# Nanobody design against a Deinococcus multi-ubiquitin domain-containing protein

Target sequence: MTSNKEQHKPKPQPQHSVNIFINQKKHEVTAATMTPRQLLELAGEQPEQTKLSLKDQGQLHAYDNLDENVPLRNGMHFIATYIGSTPVS

Starting nanobody, numbered sequentially along the chain: EVQLVESGGGLVQPGGSLRLSCAASDYTSGFTMLGWYRQAPGKGREFVAAIFRDGILAYADSVKGRFTISRDNSKNTVYLQMNSLRAEDTAVYYCAAPSSGGGRWSYWGQGTQVTVSS

In silico complex, binder last:
């Protein structure tokens, strides 16, 4: 009844954030760039046993360097694919 | 060796708030990331939020806008502020960090129970 107005402070300036998908799960991240290692860690994957790829217009771009900088934009779809199942001999 | 201890769980009504803490002991070189995961009965562990050493924050879509992760480096502690809690947030909450240099989850806390019940 009397609580319909709260004191408004100026909004904080929006922190930069980007919504991306890793294996179809949406994540909000506060970064303009991330490395494939960070993206795989975020997805809960072991980076040395997993390949990260960007799906772009039906094409896959694989990242071979886990520590390169990947510029992020909203709507990027990453795929993490397990690759470390080779038996030890 | 890093040890992680969660605290701050409890029983709360829907719409309520809790603040979880993850205290890291024996932290000498810094983890690349510290994350919060949760596990509801009969389900696997689900990612909730993470903070990277360089300050990057990440959130699962299910908690975006309701949960805020933060860090107090002077206390070696990471916090999860949980607002607008719902029954589906009921779970054991774990903090976890990858091993140094390996990039995999090697350290887990014992967990803290959060129960949201009307």
């Amino acid at each position: 009844m009397t609580s319909n107005k709260e004191q408004h402070k100026p909004k904080p300036q929006p922190q930069h954030s980007v919504n991306i998908f890793i294996n179809q799960k949406k994540h909000e991240v506060t970064a303009a760039t991330m490395t494939p290692r960070q993206l795989l860690e975020l997805a809960g994957e072991q980076p040395e046993q997993t390949k990260l790829s960007l799906k772009d217009q039906g094409q896959l771009h694989a990242y071979d360097n886990l520590d390169e900088n990947v510029p992020l934009r909203n709507g990027m779809h990453f795929i993490a694919t397990y690759i470390g199942s080779t038996p030890v001999s | 060796e890093v040890q992680l201890v969660e605290s701050g769980g409890g029983l709360v009504q829907p719409g309520g708030s809790l603040r979880l803490s993850c205290a890291a002991s024996d932290y000498t070189s810094g983890f690349t990331m510290l994350g919060w995961y949760r596990q509801a009965p009969g389900k696997g562990r689900e990612f909730v939020a993470a903070i990277f050493r360089d300050g990057i924050l990440a959130y699962a879509d299910s908690v975006k806008g309701r949960f805020t992760i933060s860090r107090d480096n002077s206390k070696n502690t990471v916090y999860l502020q949980m607002n607008s809690l719902r029954a589906e947030d009921t779970a054991v909450y774990y903090c976890a960090a990858p091993s140094s240099g390996g990039g995999r989850w090697s350290y887990w806390g014992q967990g803290t129970q959060v129960t949201v019940s009307s």

All structures and outcomes here are computed predictions, and no binding was measured.

## Trial 1: Binder position 58

A variant with leucine in place of Ala58, in CDR2, was built from the starting sequence. It was predicted to be a much weaker binder. Alanine had packed against Leu42 in the target's helix, whereas the variant had no reliable docking arrangement. This suggested little room beyond a methyl group.

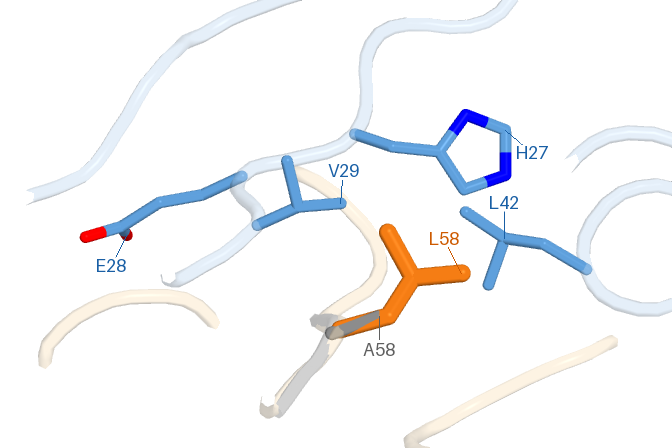
Leucine in place of binder Ala58 near target Val29 and Leu42, with the old side chain gray, the new one orange and target residues blue. Each close-up shows one of several predicted models, with close polar atoms joined by dashes; the discussion ignores those that don't recur across predictions.

## Trial 2: Binder position 54

Predicted affinity with histidine in place of Asp54, in CDR2, turned out far lower. Aspartate had hydrogen-bonded to target Gln38, and the variant could not be placed with confidence. A bulkier, largely neutral ring was probably a poor substitute for the compact carboxylate.

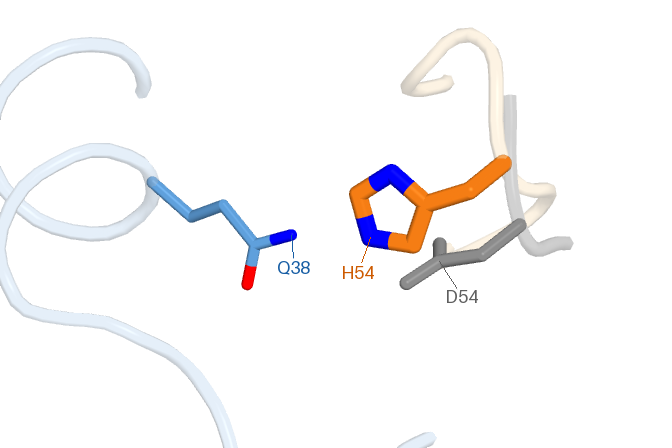
Histidine in place of binder Asp54, beside target Gln38.

## Trial 3: Binder position 57

With phenylalanine in place of Leu57, in CDR2, the modelled grip on the target was much looser. Leucine had packed against target Thr30 while its backbone made two hydrogen bonds to that residue. No dependable complex emerged, leaving the cause unclear.

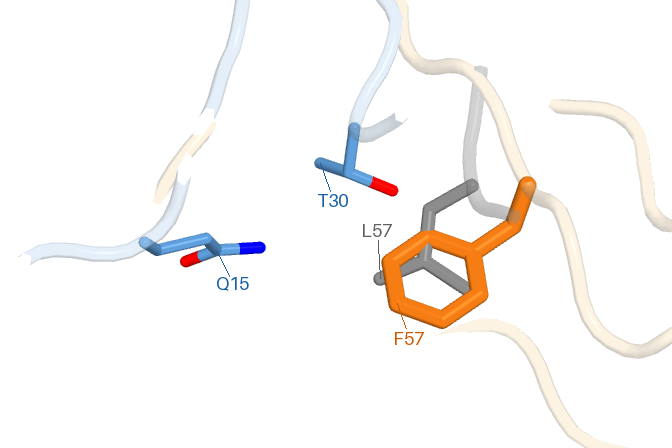
Phenylalanine in place of binder Leu57, with target Gln15 and Thr30.

## Trial 4: Binder positions 32 and 56

Arginine in place of Thr32 (CDR1) and glutamine in place of Ile56 (CDR2) together gave a much weaker predicted binder. Threonine had only grazed target Glu41, while isoleucine had rested on target Ala31 and Met34. The variant's placement was uncertain, and this trial could not separate the two mutations.

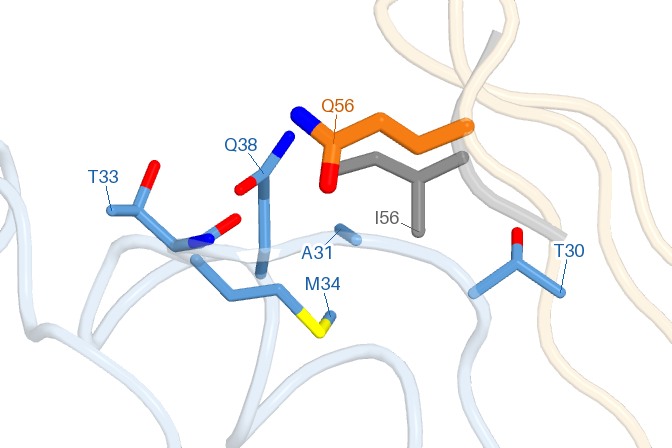
Glutamine in place of binder Ile56, near target Ala31 and Met34.

## Trial 5: Binder position 56

Computed affinity with threonine in place of Ile56 came out lower, again without a trustworthy binding mode. Threonine keeps isoleucine's branching but is shorter and polar. The target's Ala31 and Met34 therefore seemed to prefer a hydrophobic partner.

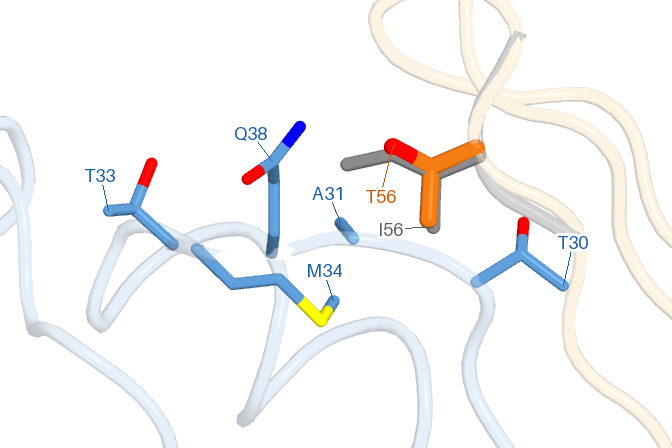
Threonine in place of binder Ile56, near target Ala31 and Met34.

## Trial 6: Binder positions 52 and 98

With isoleucine in place of Phe52 (CDR2) and aspartate in place of Pro98 (CDR3), the predicted hold was far looser. Phenylalanine had lain against target Met34 and Gln38, and proline had brushed target Glu41. The variant did not dock convincingly. Either losing the ring or bringing an acid near Glu41 could have been responsible.

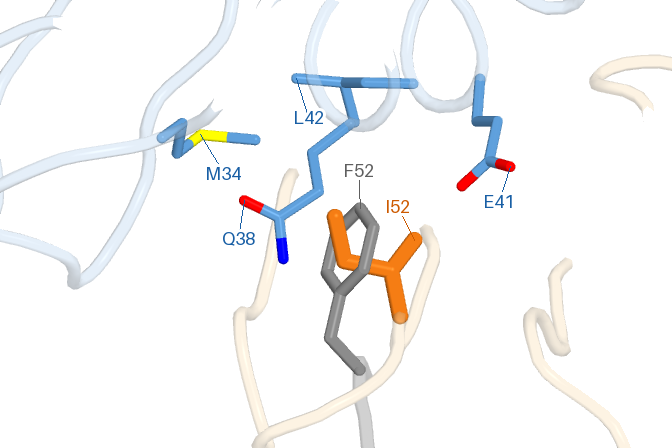
Isoleucine in place of binder Phe52, near target Met34, Gln38 and Leu42.

## Trial 7: Binder position 32

The variant with only arginine in place of Thr32 was predicted to be a much stronger binder. Where threonine had hardly reached target Glu41, arginine packed against it and formed a salt bridge. It also packed against target Arg37, and these gains apparently outweighed the nearby like charge. That pointed to Gln56 as the likely liability in trial 4. This variant became the parent sequence.

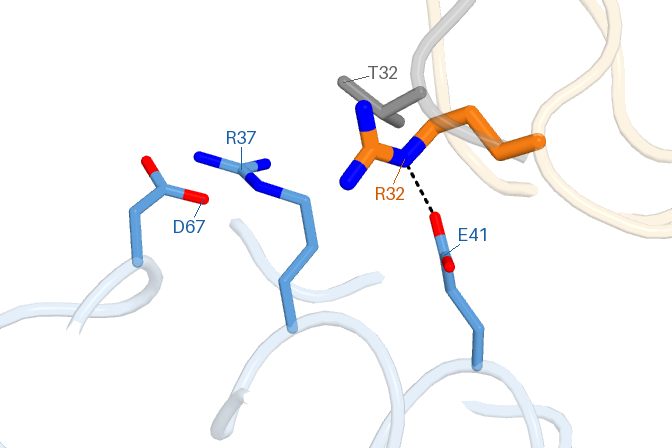
Arginine in place of binder Thr32, with target Arg37, Glu41 and Asp67.

## Trial 8: Binder positions 58 and 59

With proline in place of Ala58 and arginine in place of Tyr59, both in CDR2, predicted affinity fell far below that of the parent sequence. Alanine had touched target Leu42, and the tyrosine's backbone had hydrogen-bonded to the backbone of target Glu28. No credible complex was found. Proline may have distorted this strand-like pairing, though neither mutation was tested alone.

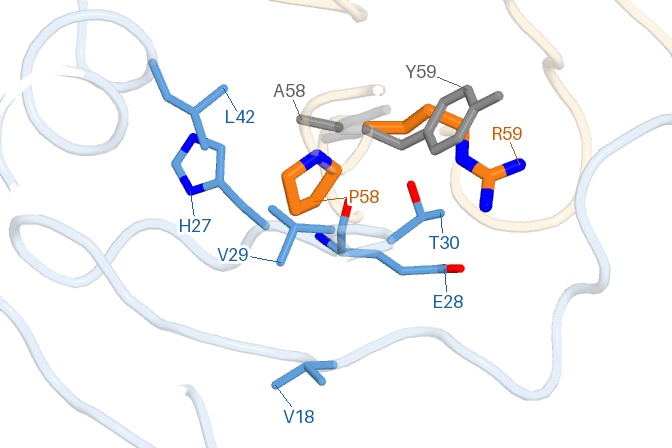
Proline in place of binder Ala58 and arginine in place of Tyr59, near target Glu28, Val29 and Leu42.

## Trial 9: Binder position 57

With isoleucine in place of Leu57, the computed grip was much looser. Both backbone hydrogen bonds to target Thr30 survived, but the packing against it disappeared, while binder Phe52 picked up a contact with target Leu42. Since isoleucine is as large and as hydrophobic as leucine, side-chain shape seemed to matter here.

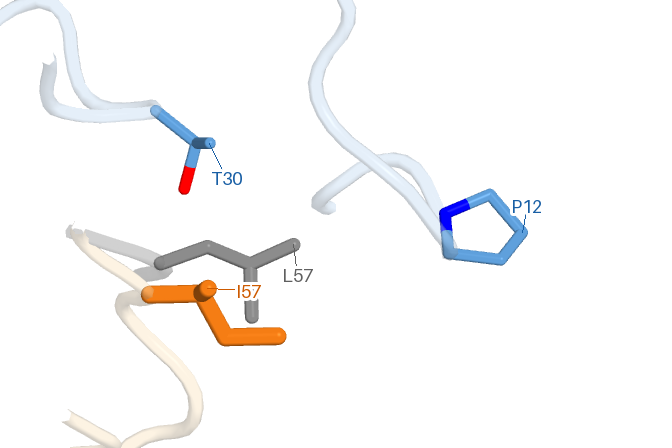
Isoleucine in place of binder Leu57, with target Pro12 and Thr30.

## Trial 10: Binder positions 32 and 104

A variant carrying aspartate in place of Arg32 and glycine in place of Arg104 (CDR3) was expected to bind far more weakly. The arginines had engaged target Glu41 and Gln46, respectively. The nanobody now docked differently, with Asp32 forming a salt bridge to target Arg73 and Gly104 just skimming target Asp56 and Arg73. Reversing the charge facing Glu41 plausibly disfavored the original site, although the glycine may have contributed.

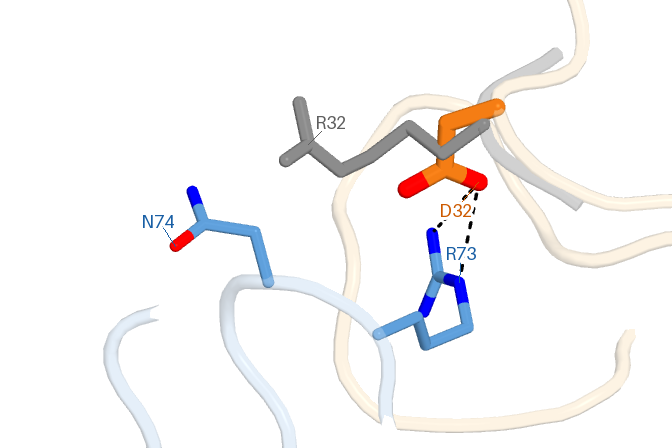
Aspartate in place of binder Arg32, with target Arg73 and Asn74.

## Trial 11: Binder positions 28 and 30

Modelled affinity with isoleucine in place of Thr28 and serine in place of Gly30, both in CDR1, turned out higher. Neither position touched the target consistently before or after, so direct contacts did not explain the gain. Binder Phe52 added packing against target Leu42, but that had also happened in trial 9. An effect on the loop's shape was possible. Both mutations entered the parent sequence, their separate contributions unknown.

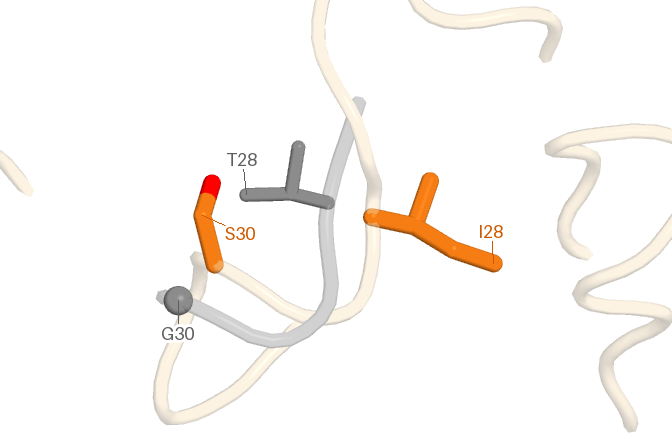
Isoleucine in place of binder Thr28 and serine in place of Gly30, with no target residue close enough to be drawn.

## Trial 12: Binder position 52

With isoleucine in place of Phe52 as the sole mutation, the predicted grip was much looser than that of the parent sequence. The ring had spanned target Met34, Gln38 and Leu42, and without it the docking became unreliable. A smaller, branched side chain probably could not cover so broad a patch.

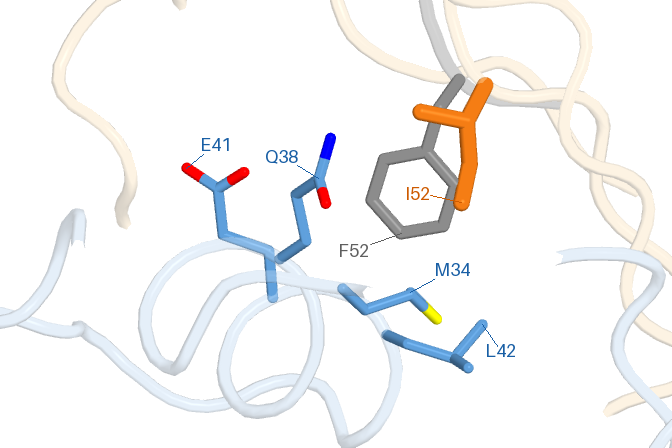
Isoleucine in place of binder Phe52, facing target Met34, Gln38 and Leu42.

## Trial 13: Binder position 98

The variant with isoleucine in place of Pro98 was computed to be the stronger binder. Proline had no lasting target contact in the parent sequence, whereas isoleucine packed against target Glu41, presumably along its nonpolar stem. The nanobody also shifted. Its Trp105 gained contacts with target Gln46 and Pro47, while its Met33 left target Leu42 and its Arg104 left target Gln46. The benefit may have come from both the direct packing and this resettling. The mutation joined the parent sequence.

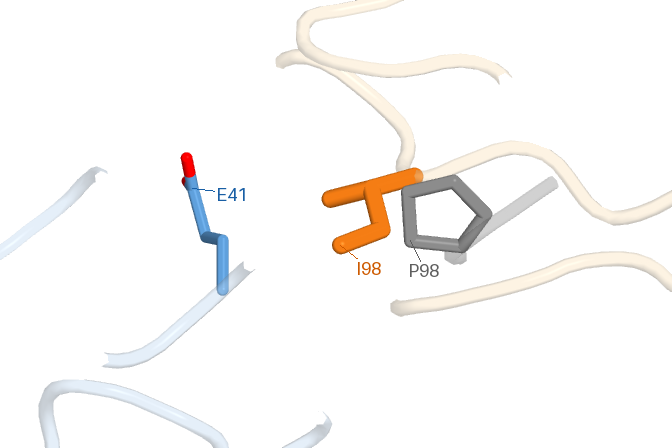
Isoleucine in place of binder Pro98, beside target Glu41.

## Trial 14: Binder positions 33 and 98

Predicted affinity with alanine in place of Met33 (CDR1) and glycine in place of Ile98 was far lower. Both original side chains had packed against target Glu41, and the variant had no well-defined position on the target. Stripping away this hydrophobic cover was a likely cause, though the loss could not be divided between the mutations.

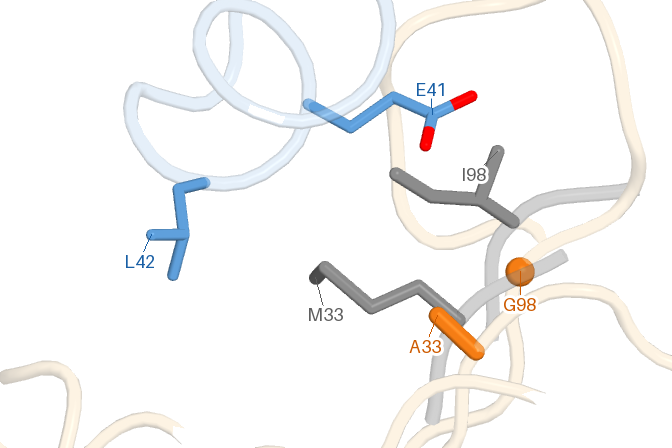
Alanine in place of binder Met33 and glycine in place of Ile98, near target Glu41 and Leu42.

## Trial 15: Binder position 54

With glutamate in place of Asp54, the modelled hold was looser. The hydrogen bond to target Gln38 remained, but binder Trp105 lost its packing against target Gln46 and Pro47. The longer side chain may have nudged the nanobody out of position. Together with the histidine result, this suggested that compactness mattered here.

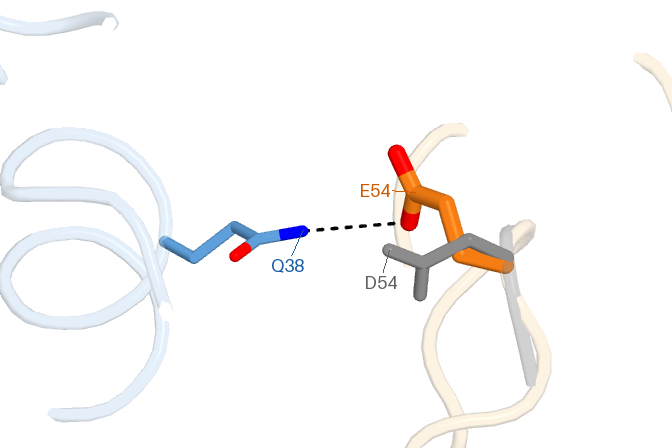
Glutamate in place of binder Asp54, beside target Gln38.

## Trial 16: Binder position 32

A variant with glycine in place of Arg32 was predicted to be a much weaker binder. The salt bridge to target Glu41 and the packing against target Arg37 vanished, leaving only a glancing contact with Glu41. Binder Trp105 also lost target Pro47. As in trial 7, a long, positively charged side chain appeared to anchor the nanobody to this helix.

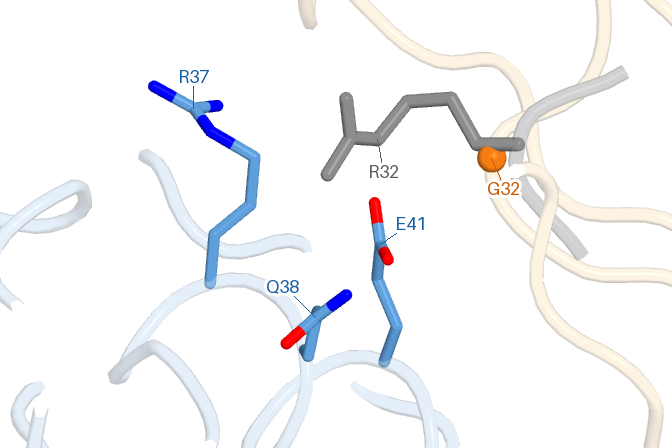
Glycine in place of binder Arg32, near target Arg37, Gln38 and Glu41.

## Trial 17: Binder position 57

With phenylalanine in place of Leu57, this time in the updated parent sequence, the predicted grip was far looser. Phenylalanine kept both backbone hydrogen bonds to target Thr30 and still packed against it, so the contacts did not account for the loss.

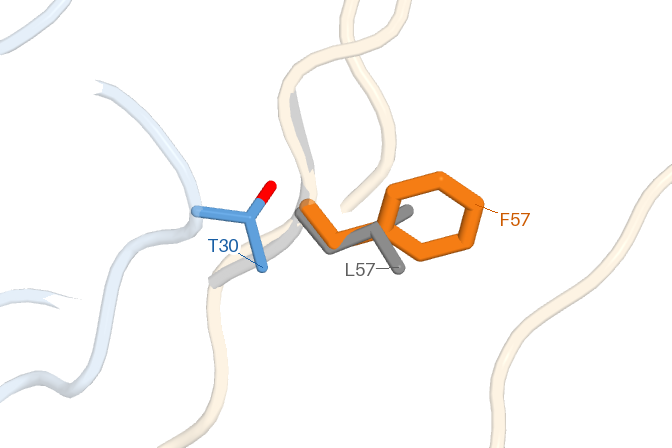
Phenylalanine in place of binder Leu57, beside target Thr30.

## Final design

The best design came from trial 13. It carried isoleucine in place of Thr28, serine in place of Gly30, arginine in place of Thr32 and isoleucine in place of Pro98. It was predicted to bind far more strongly than the starting nanobody, with a confidently modelled interface.

Final sequence: EVQLVESGGGLVQPGGSLRLSCAASDYISSFRMLGWYRQAPGKGREFVAAIFRDGILAYADSVKGRFTISRDNSKNTVYLQMNSLRAEDTAVYYCAAISSGGGRWSYWGQGTQVTVSS

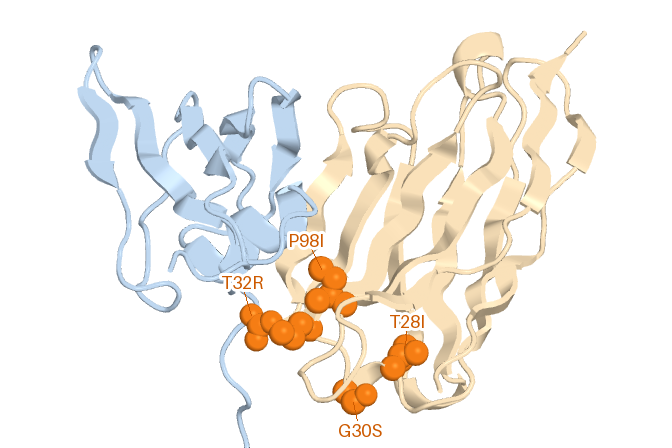
The whole final complex, with the target pale blue, the binder pale orange and side chains that differ from the start as orange spheres.

## What this target wants from a binder

The predictions favored surrounding Glu41 on the target's helix, with arginine at binder position 32 for a salt bridge and hydrophobic packing from binder Met33 and Ile98. In CDR2 they favored the starting residues. These were an aromatic Phe52 over target Met34, Gln38 and Leu42, a short acidic Asp54 for target Gln38, a hydrophobic Ile56 against target Ala31 and Met34, and a small Ala58 beside target Leu42. Leucine was preferred at binder position 57. Binder Ile28 and Ser30 helped as a pair without steady target contact.

The backbones of binder Leu57 and Tyr59 paired with target Thr30 and Glu28. Other modelled contacts were never tested by mutation: binder Phe47 with target His27 and Leu42, binder Asp61 with target Lys26, binder Lys64 with target Asn19 and Glu28, and binder Trp105 with target Gly44 through Pro47.

The predictions argued against removing the binder's arginine at 32 or ring at 52, enlarging 54 or 58, making 56 polar, or trimming 33 and 98 together. At 57, even hydrophobic replacements that kept the hydrogen bonds were disfavored.